The binder covers a patch of Holliday junction resolvase formed by the end of one helix, the loops beside it and the end of the chain. This surface mixes hydrophobic side chains with charged residues and exposed backbone.

Target sequence: MTKSRAKGARAELEFAGLCFDNLGIKVERNLEQSRAGGHDLIGLVGWAPEVKARADIPGRSELLSMWAQTLDQANRASAKPVLAVKVNRRGWTIYVDLADLNDSWQRCKSWAAIEPEDFFQLVREGM

Starting binder, a 79-residue minibinder: MSEELIKKMKKVAKIVEKAMKEPEGGLSEEDLKEIKKIISSMSPEDKKIFEEEVKKAKKGFKKRGKNQLKVVESILKNQ

Folding the sequences together gives this model.
Amino acid sequence: MTKSRAKGARAELEFAGLCFDNLGIKVERNLEQSRAGGHDLIGLVGWAPEVKARADIPGRSELLSMWAQTLDQANRASAKPVLAVKVNRRGWTIYVDLADLNDSWQRCKSWAAIEPEDFFQLVREGM
Amino acid sequence: MSEELIKKMKKVAKIVEKAMKEPEGGLSEEDLKEIKKIISSMSPEDKKIFEEEVKKAKKGFKKRGKNQLKVVESILKNQ
């Protein structure tokens, strides 16, 4: 329990560091105790990031579960979903709604895996 | 360059400068809202002038300042 929470907290701080490095913005962990099991990052305006850390590449079933959680969190926050997954020794993969990559894809419900640098460019373009 | 534009550009520069000085620095959500407000108050002509000034200024800043000025450039393009 505490080891898993510590690993999750470190991943969130590392992702916040990526936001600072790439965008120059202040992103912080929401430390309010009222949120069950969830850790919100605040400051990435318009986005509801969900951050996960794993030792190995998650299988499809696990990724779909993470994405469902990400969609639910984003819906509650009235923001765009983003799932950031760090895998030991492989780095970060960012998952976004395909509809958020192009305004022309309004009926698209699929999701896409992109590199962090492309996600941060997407964020800048929406600012 | 009008006095009014110079005043607005200095307000944005002050916000960015302050964000660079703080120990846990970075532009906050409040900082971004204020920058957007100032830029939205500019005429299209003034925004073009400011965009060119930001491009020039970017060359003189370290990585952290460059990243913050990229955000200002994005806001200028989108507002």

All structures and binding effects here are predicted by computer, not measured in a laboratory. Each step mutates the binder and is compared with the incumbent, the best design so far.

## Step 1: Three scattered sites

What happens with G25L, K36P and R64V together? The combination is computed to be strongly unfavorable, and no reliable pose emerges. Binder R64 lay against target F20, while G25 and K36 only grazed the target. A proline could disrupt helix 2, and losing glycine could restrict the loop, but neither effect is isolated.

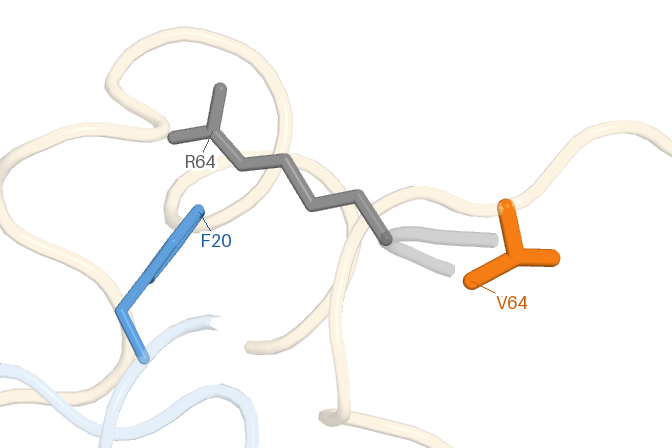
R64V near target F20, overlaid on the incumbent's pose, with the old side chain gray, the new one orange and the target blue. Only one of the repeated predictions is pictured each time, with dashes for its possible hydrogen bonds; some don't hold up in repeat predictions, and the text doesn't count them.

## Step 2: Helices 2 and 4

How do E29V, R64Q and N67Y fare? They are computed to be highly unfavorable, leaving the binder's placement uncertain. The original residues touched target V45, F20 and N22 respectively, and binder N67 also hydrogen-bonded to the backbone of target D21. Any of these changes could be responsible.

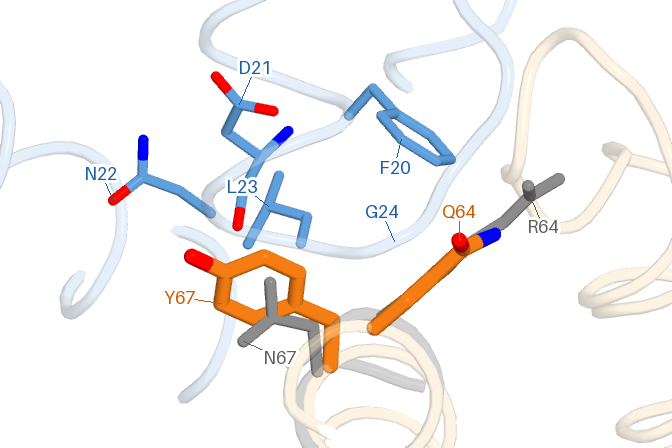
N67Y and R64Q, overlaid on the incumbent's pose, near target F20, D21 and N22.

## Step 3: Positions 28 and 64

What about S28T with R64P? This pair is computed to be favorable and becomes the incumbent. In the binder's loop, threonine rests on target K26, which serine only brushed. In helix 4, proline keeps the contact with target F20. An extra methyl group and a rigid ring facing an aromatic side chain could both help, so the credit is shared.

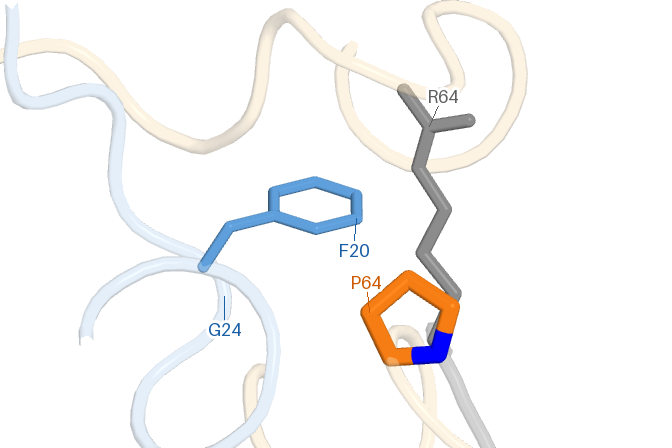
R64P beside target F20 and G24.

## Step 4: Position 70

Does K70R make a difference in helix 4? It is computed to be unfavorable and is dropped. Lysine and arginine both lie against target R124, placing two positive charges close together. The contacts are unchanged, so they do not explain why arginine does worse.

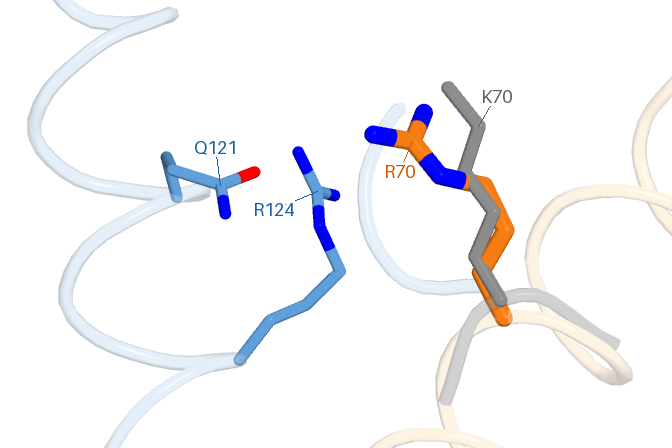
K70R beside target Q121 and R124.

## Step 5: Position 68

What does Q68L do, two residues earlier? The computed effect is neutral, so the incumbent stays. Leucine still covers target G24 but cannot make glutamine's hydrogen bond to its backbone. Elsewhere, binder P64 gains contact with target D21 and binder N67 loses contact with target L23. These changes may roughly cancel.

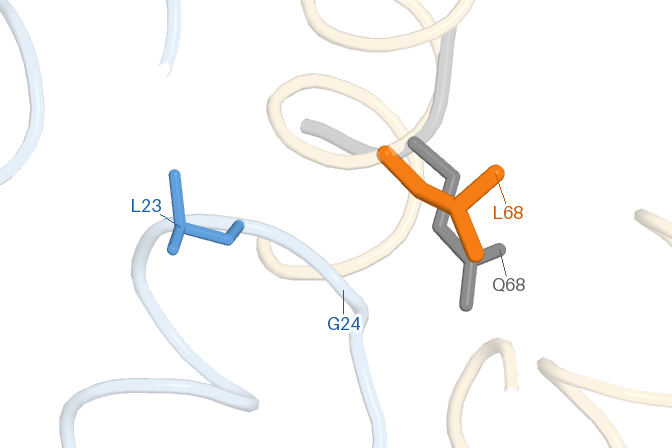
Q68L beside target L23 and G24.

## Step 6: Positions 24, 70 and 71

How does the binder respond to E24W, K70E and V71W? The result is computed to be very unfavorable, with no dependable pose. Glutamate at 70 might be expected to attract target R124, but it arrives with two tryptophans. One replaces a loop residue with no lasting contact. The other may be too large for the place V71 held against target R124 and M127.

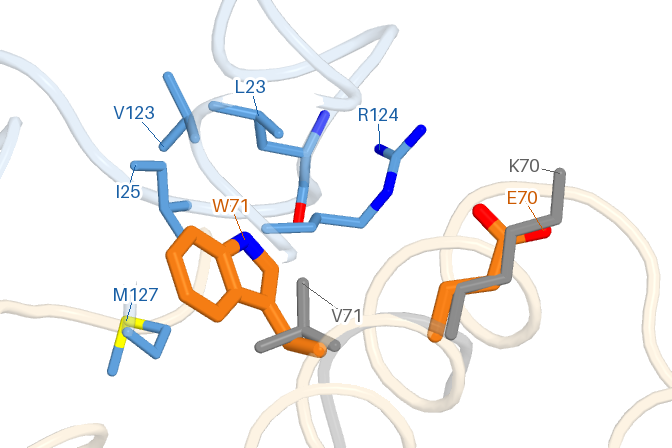
V71W and K70E near target L23, R124 and M127.

## Step 7: Position 67

What comes of lengthening an amide with N67Q? The mutation is computed to be favorable and is carried forward. Asparagine hydrogen-bonded to the backbone of target D21 and N22. Glutamine gives up those bonds while still resting on target N22 and L23. Its extra methylene may fit this helix end more comfortably, and the bonds appear dispensable.

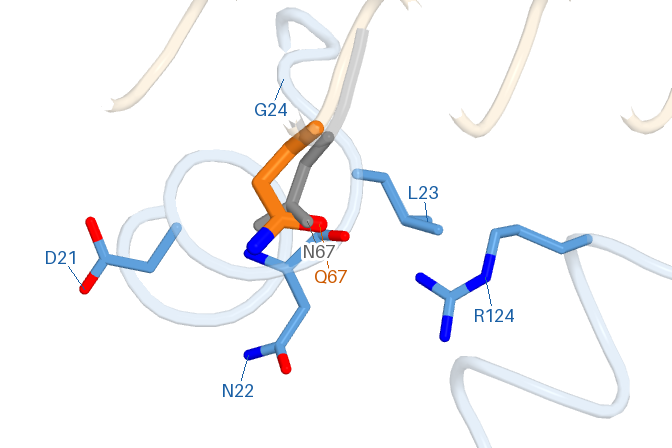
N67Q beside target D21, N22 and L23.

## Step 8: Positions 27 and 68

What if L27E and Q68R are introduced? Together they are computed to be strongly unfavorable, and the pose becomes unreliable. Binder L27 formed backbone hydrogen bonds with target G24 and K26 and leaned on I25, while binder Q68 bonded to target G24. Placing charges against this uncharged glycine and isoleucine is plausibly costly.

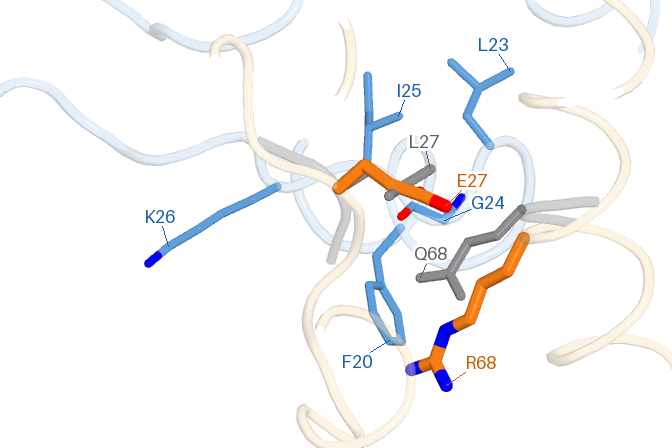
L27E and Q68R, overlaid on the incumbent's pose, near target G24, I25 and K26.

## Step 9: Positions 74 and 75

How do the conservative mutations S74T and I75L turn out? They are computed to be unfavorable. Position 74 still touches target R124, and 75 still touches target M127. However, binder N78 loses both its packing on M127 and its hydrogen bond to that residue's backbone, suggesting a small shift at the end of helix 4.

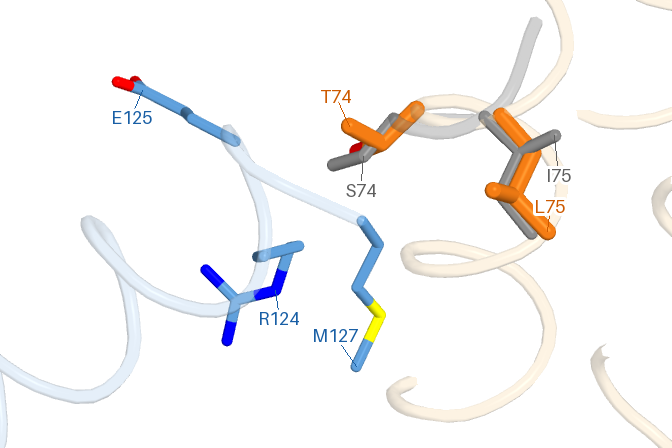
S74T and I75L beside target R124, E125 and M127.

## Step 10: Positions 27 and 71

What follows from L27R with V71A? A large unfavorable effect is computed, and the binder finds no convincing pose. Binder L27 covered target I25, and V71 sat against target L23 and M127. Charging one and shortening the other probably weakens two hydrophobic contacts at once.

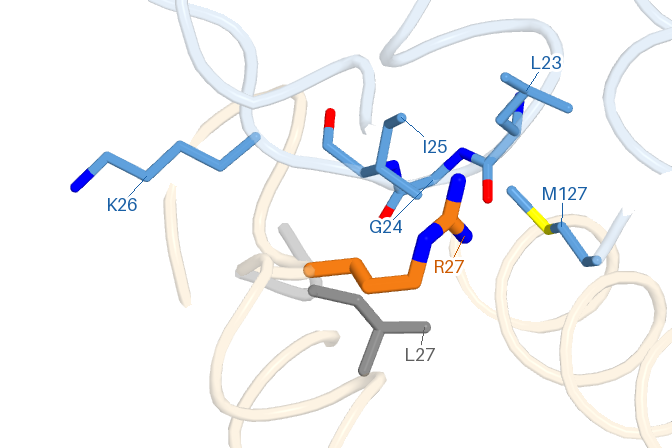
L27R, overlaid on the incumbent's pose, near target G24, I25 and K26.

## Step 11: Positions 27 and 29

And L27I with E29N? This pair is computed to be highly unfavorable. Isoleucine keeps the backbone bonds to target G24 and K26 and the contact with I25. Asparagine still touches target V45 and adds G43. These contacts do not account for the decline.

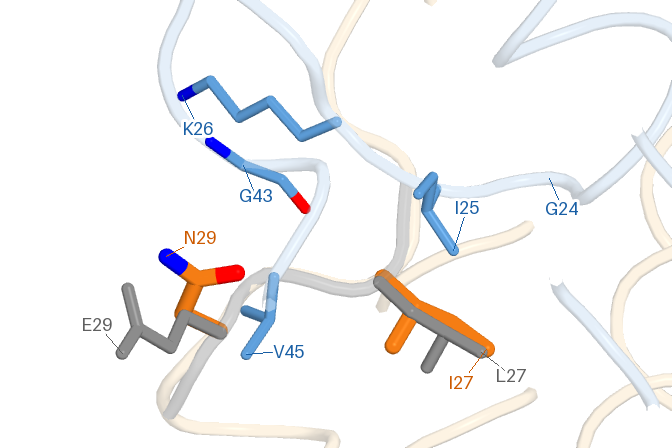
L27I and E29N beside target I25, K26, G43 and V45.

## Step 12: Positions 26, 27 and 63

Where do G26P, L27W and K63L lead? The set is computed to be very unfavorable, and the binder adopts a different pose. Binder W27 now pairs its backbone with target W111 and A113, while P26 lies against that stretch and target L63 and Y95. Position 63 of the binder loses its glancing contact with target D21. The altered loop may no longer suit its original site.

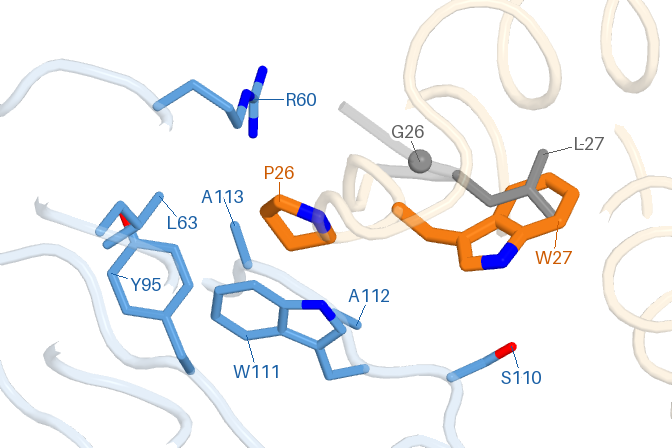
L27W and G26P near target Y95, W111, A112 and A113, with the old binder overlaid on the new pose.

## Step 13: Position 64

What is the effect of P64L alone? It is computed to be strongly unfavorable, with no trustworthy pose. Proline lay against target F20, and leucine's hydrophobicity is not enough to replace it. Shape or backbone geometry may matter more, although the starting design did hold a pose with arginine here.

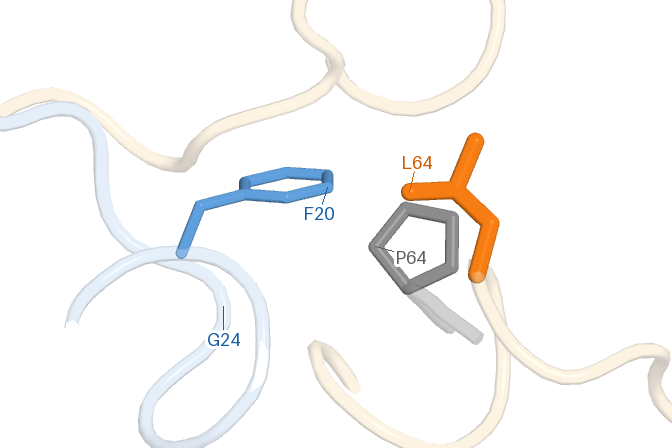
P64L near target F20 and G24.

## Step 14: Positions 64 and 74

How about P64V with S74A? The computed outcome is again very unfavorable and the placement uncertain. Both residues had touched the target, P64 at F20 and S74 at R124. The previous step makes the loss of proline a likely cause, though alanine may contribute.

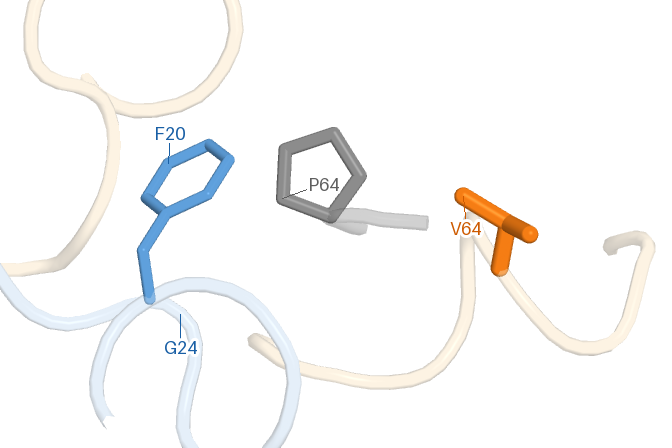
P64V, overlaid on the incumbent's pose, near target F20 and G24.

## Step 15: Positions 6, 68 and 76

What do I6E, Q68M and L76I bring? The trio is computed to be favorable and joins the incumbent. Only position 68 steadily touches the target, where methionine covers G24 without glutamine's hydrogen bond. A flexible nonpolar chain may settle well over glycine, but the mutations at 6 and 76 could also act through the binder's own fold.

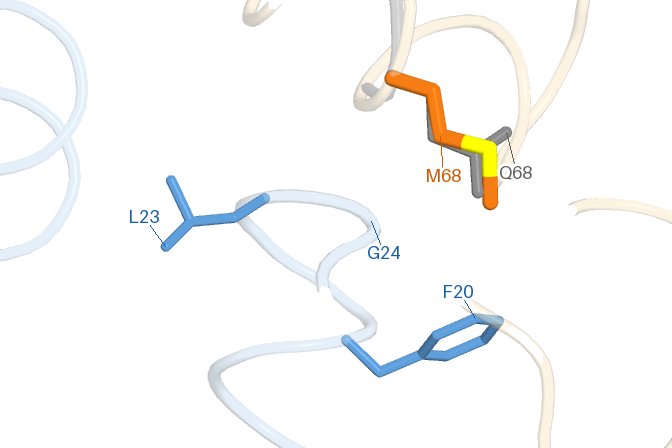
Q68M beside target F20, L23 and G24.

## Step 16: Positions 20, 24 and 75

What changes with M20R, E24K and I75M? These are computed to be favorable, and all three are kept. Binder position 20 has no lasting target contact, 24 still only skims target K26, and 75 remains against target M127. Methionine may mold better to that flexible partner, but the two charge changes could matter too.

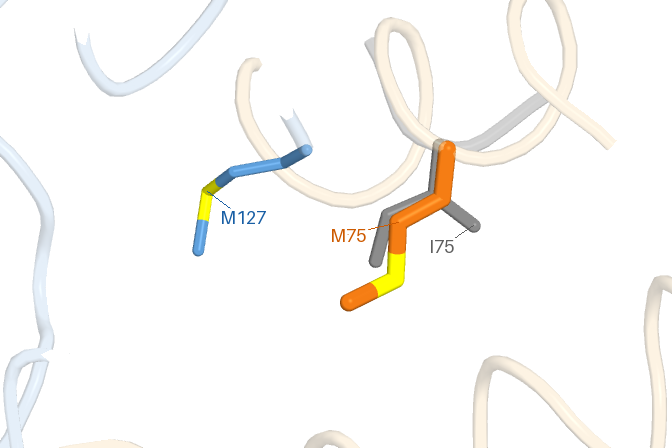
I75M beside target M127.

## Step 17: Position 26

How does the loop take G26H? The mutation is computed to be highly unfavorable, leaving no reliable pose. Binder G26 passed lightly over target F20, G24, I25 and K26. There may be no room for a side chain, or the loop may need glycine's backbone freedom. Either reading also fits G26P.

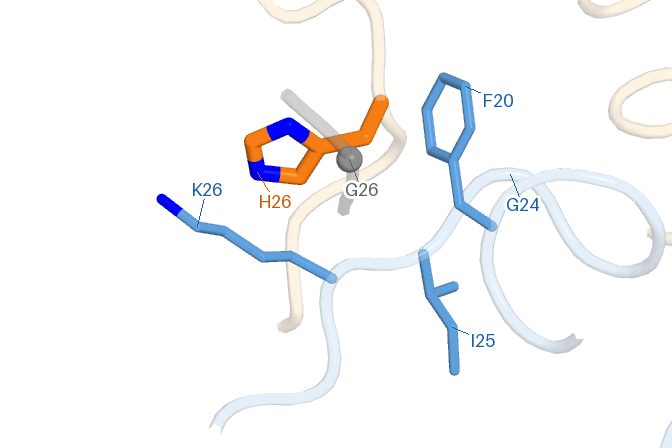
G26H near target F20, G24, I25 and K26.

## Step 18: Position 71

What does one more carbon do in V71L? The computed effect is essentially nil, and valine stays. Leucine keeps the contacts with target R124 and M127 but loses L23, while binder Q79 gains a hydrogen bond to the backbone of target M127. The trade appears even.

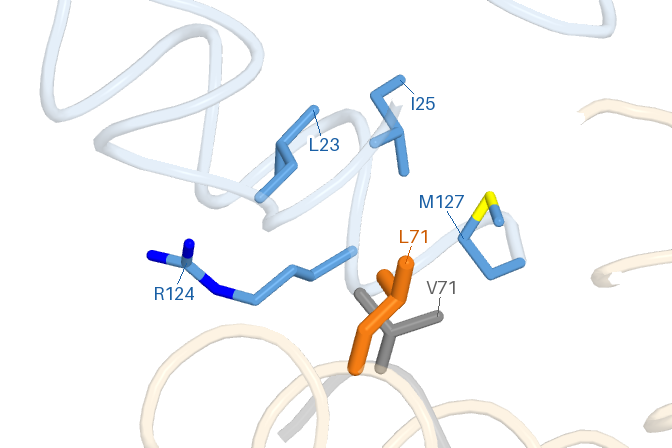
V71L beside target L23, R124 and M127.

## What this target wants

The best design is the incumbent from step 16. It is computed to be far more favorable than the start, with a confidently predicted interface, and carries I6E, M20R, E24K, S28T, R64P, N67Q, Q68M, I75M and L76I.

Final sequence: MSEELEKKMKKVAKIVEKARKEPKGGLTEEDLKEIKKIISSMSPEDKKIFEEEVKKAKKGFKKPGKQMLKVVESMIKNQ

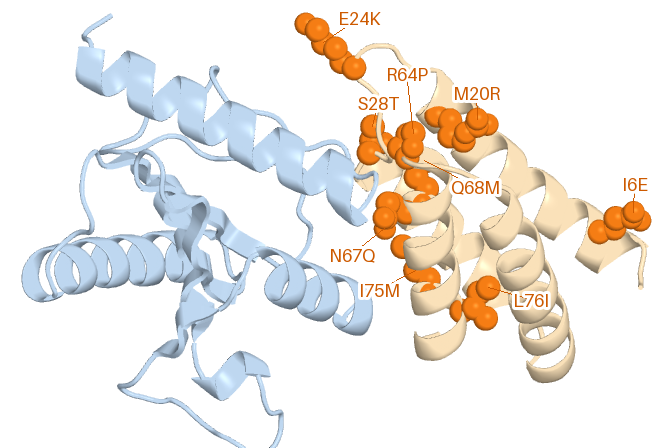
The final complex, with the target pale blue, the binder pale orange and the side chains that differ from the start as orange spheres.

The predictions favor a binder loop that pairs its backbone with target G24 and K26. It has glycine at 26, leucine at 27 against target I25, and threonine at 28 against target K26. From helix 2, binder E29 reaches target V45 and L32 meets target I25 and M127.

Along helix 4, they favor proline at 64 against target F20, glutamine at 67 over target N22 and L23, and methionine at 68 over target G24. A medium aliphatic residue at 71 and methionine at 75 meet target M127, while binder N78 bonds to the backbone of target E125. The choices at 28, 68 and 75 improved the design only alongside other mutations.

The clearest things to avoid are histidine at 26, leucine at 64 and arginine at 70, each computed to be unfavorable on its own. Replacing L27, or putting a very large or very small residue at 71, also looks risky, though that evidence comes only from combinations.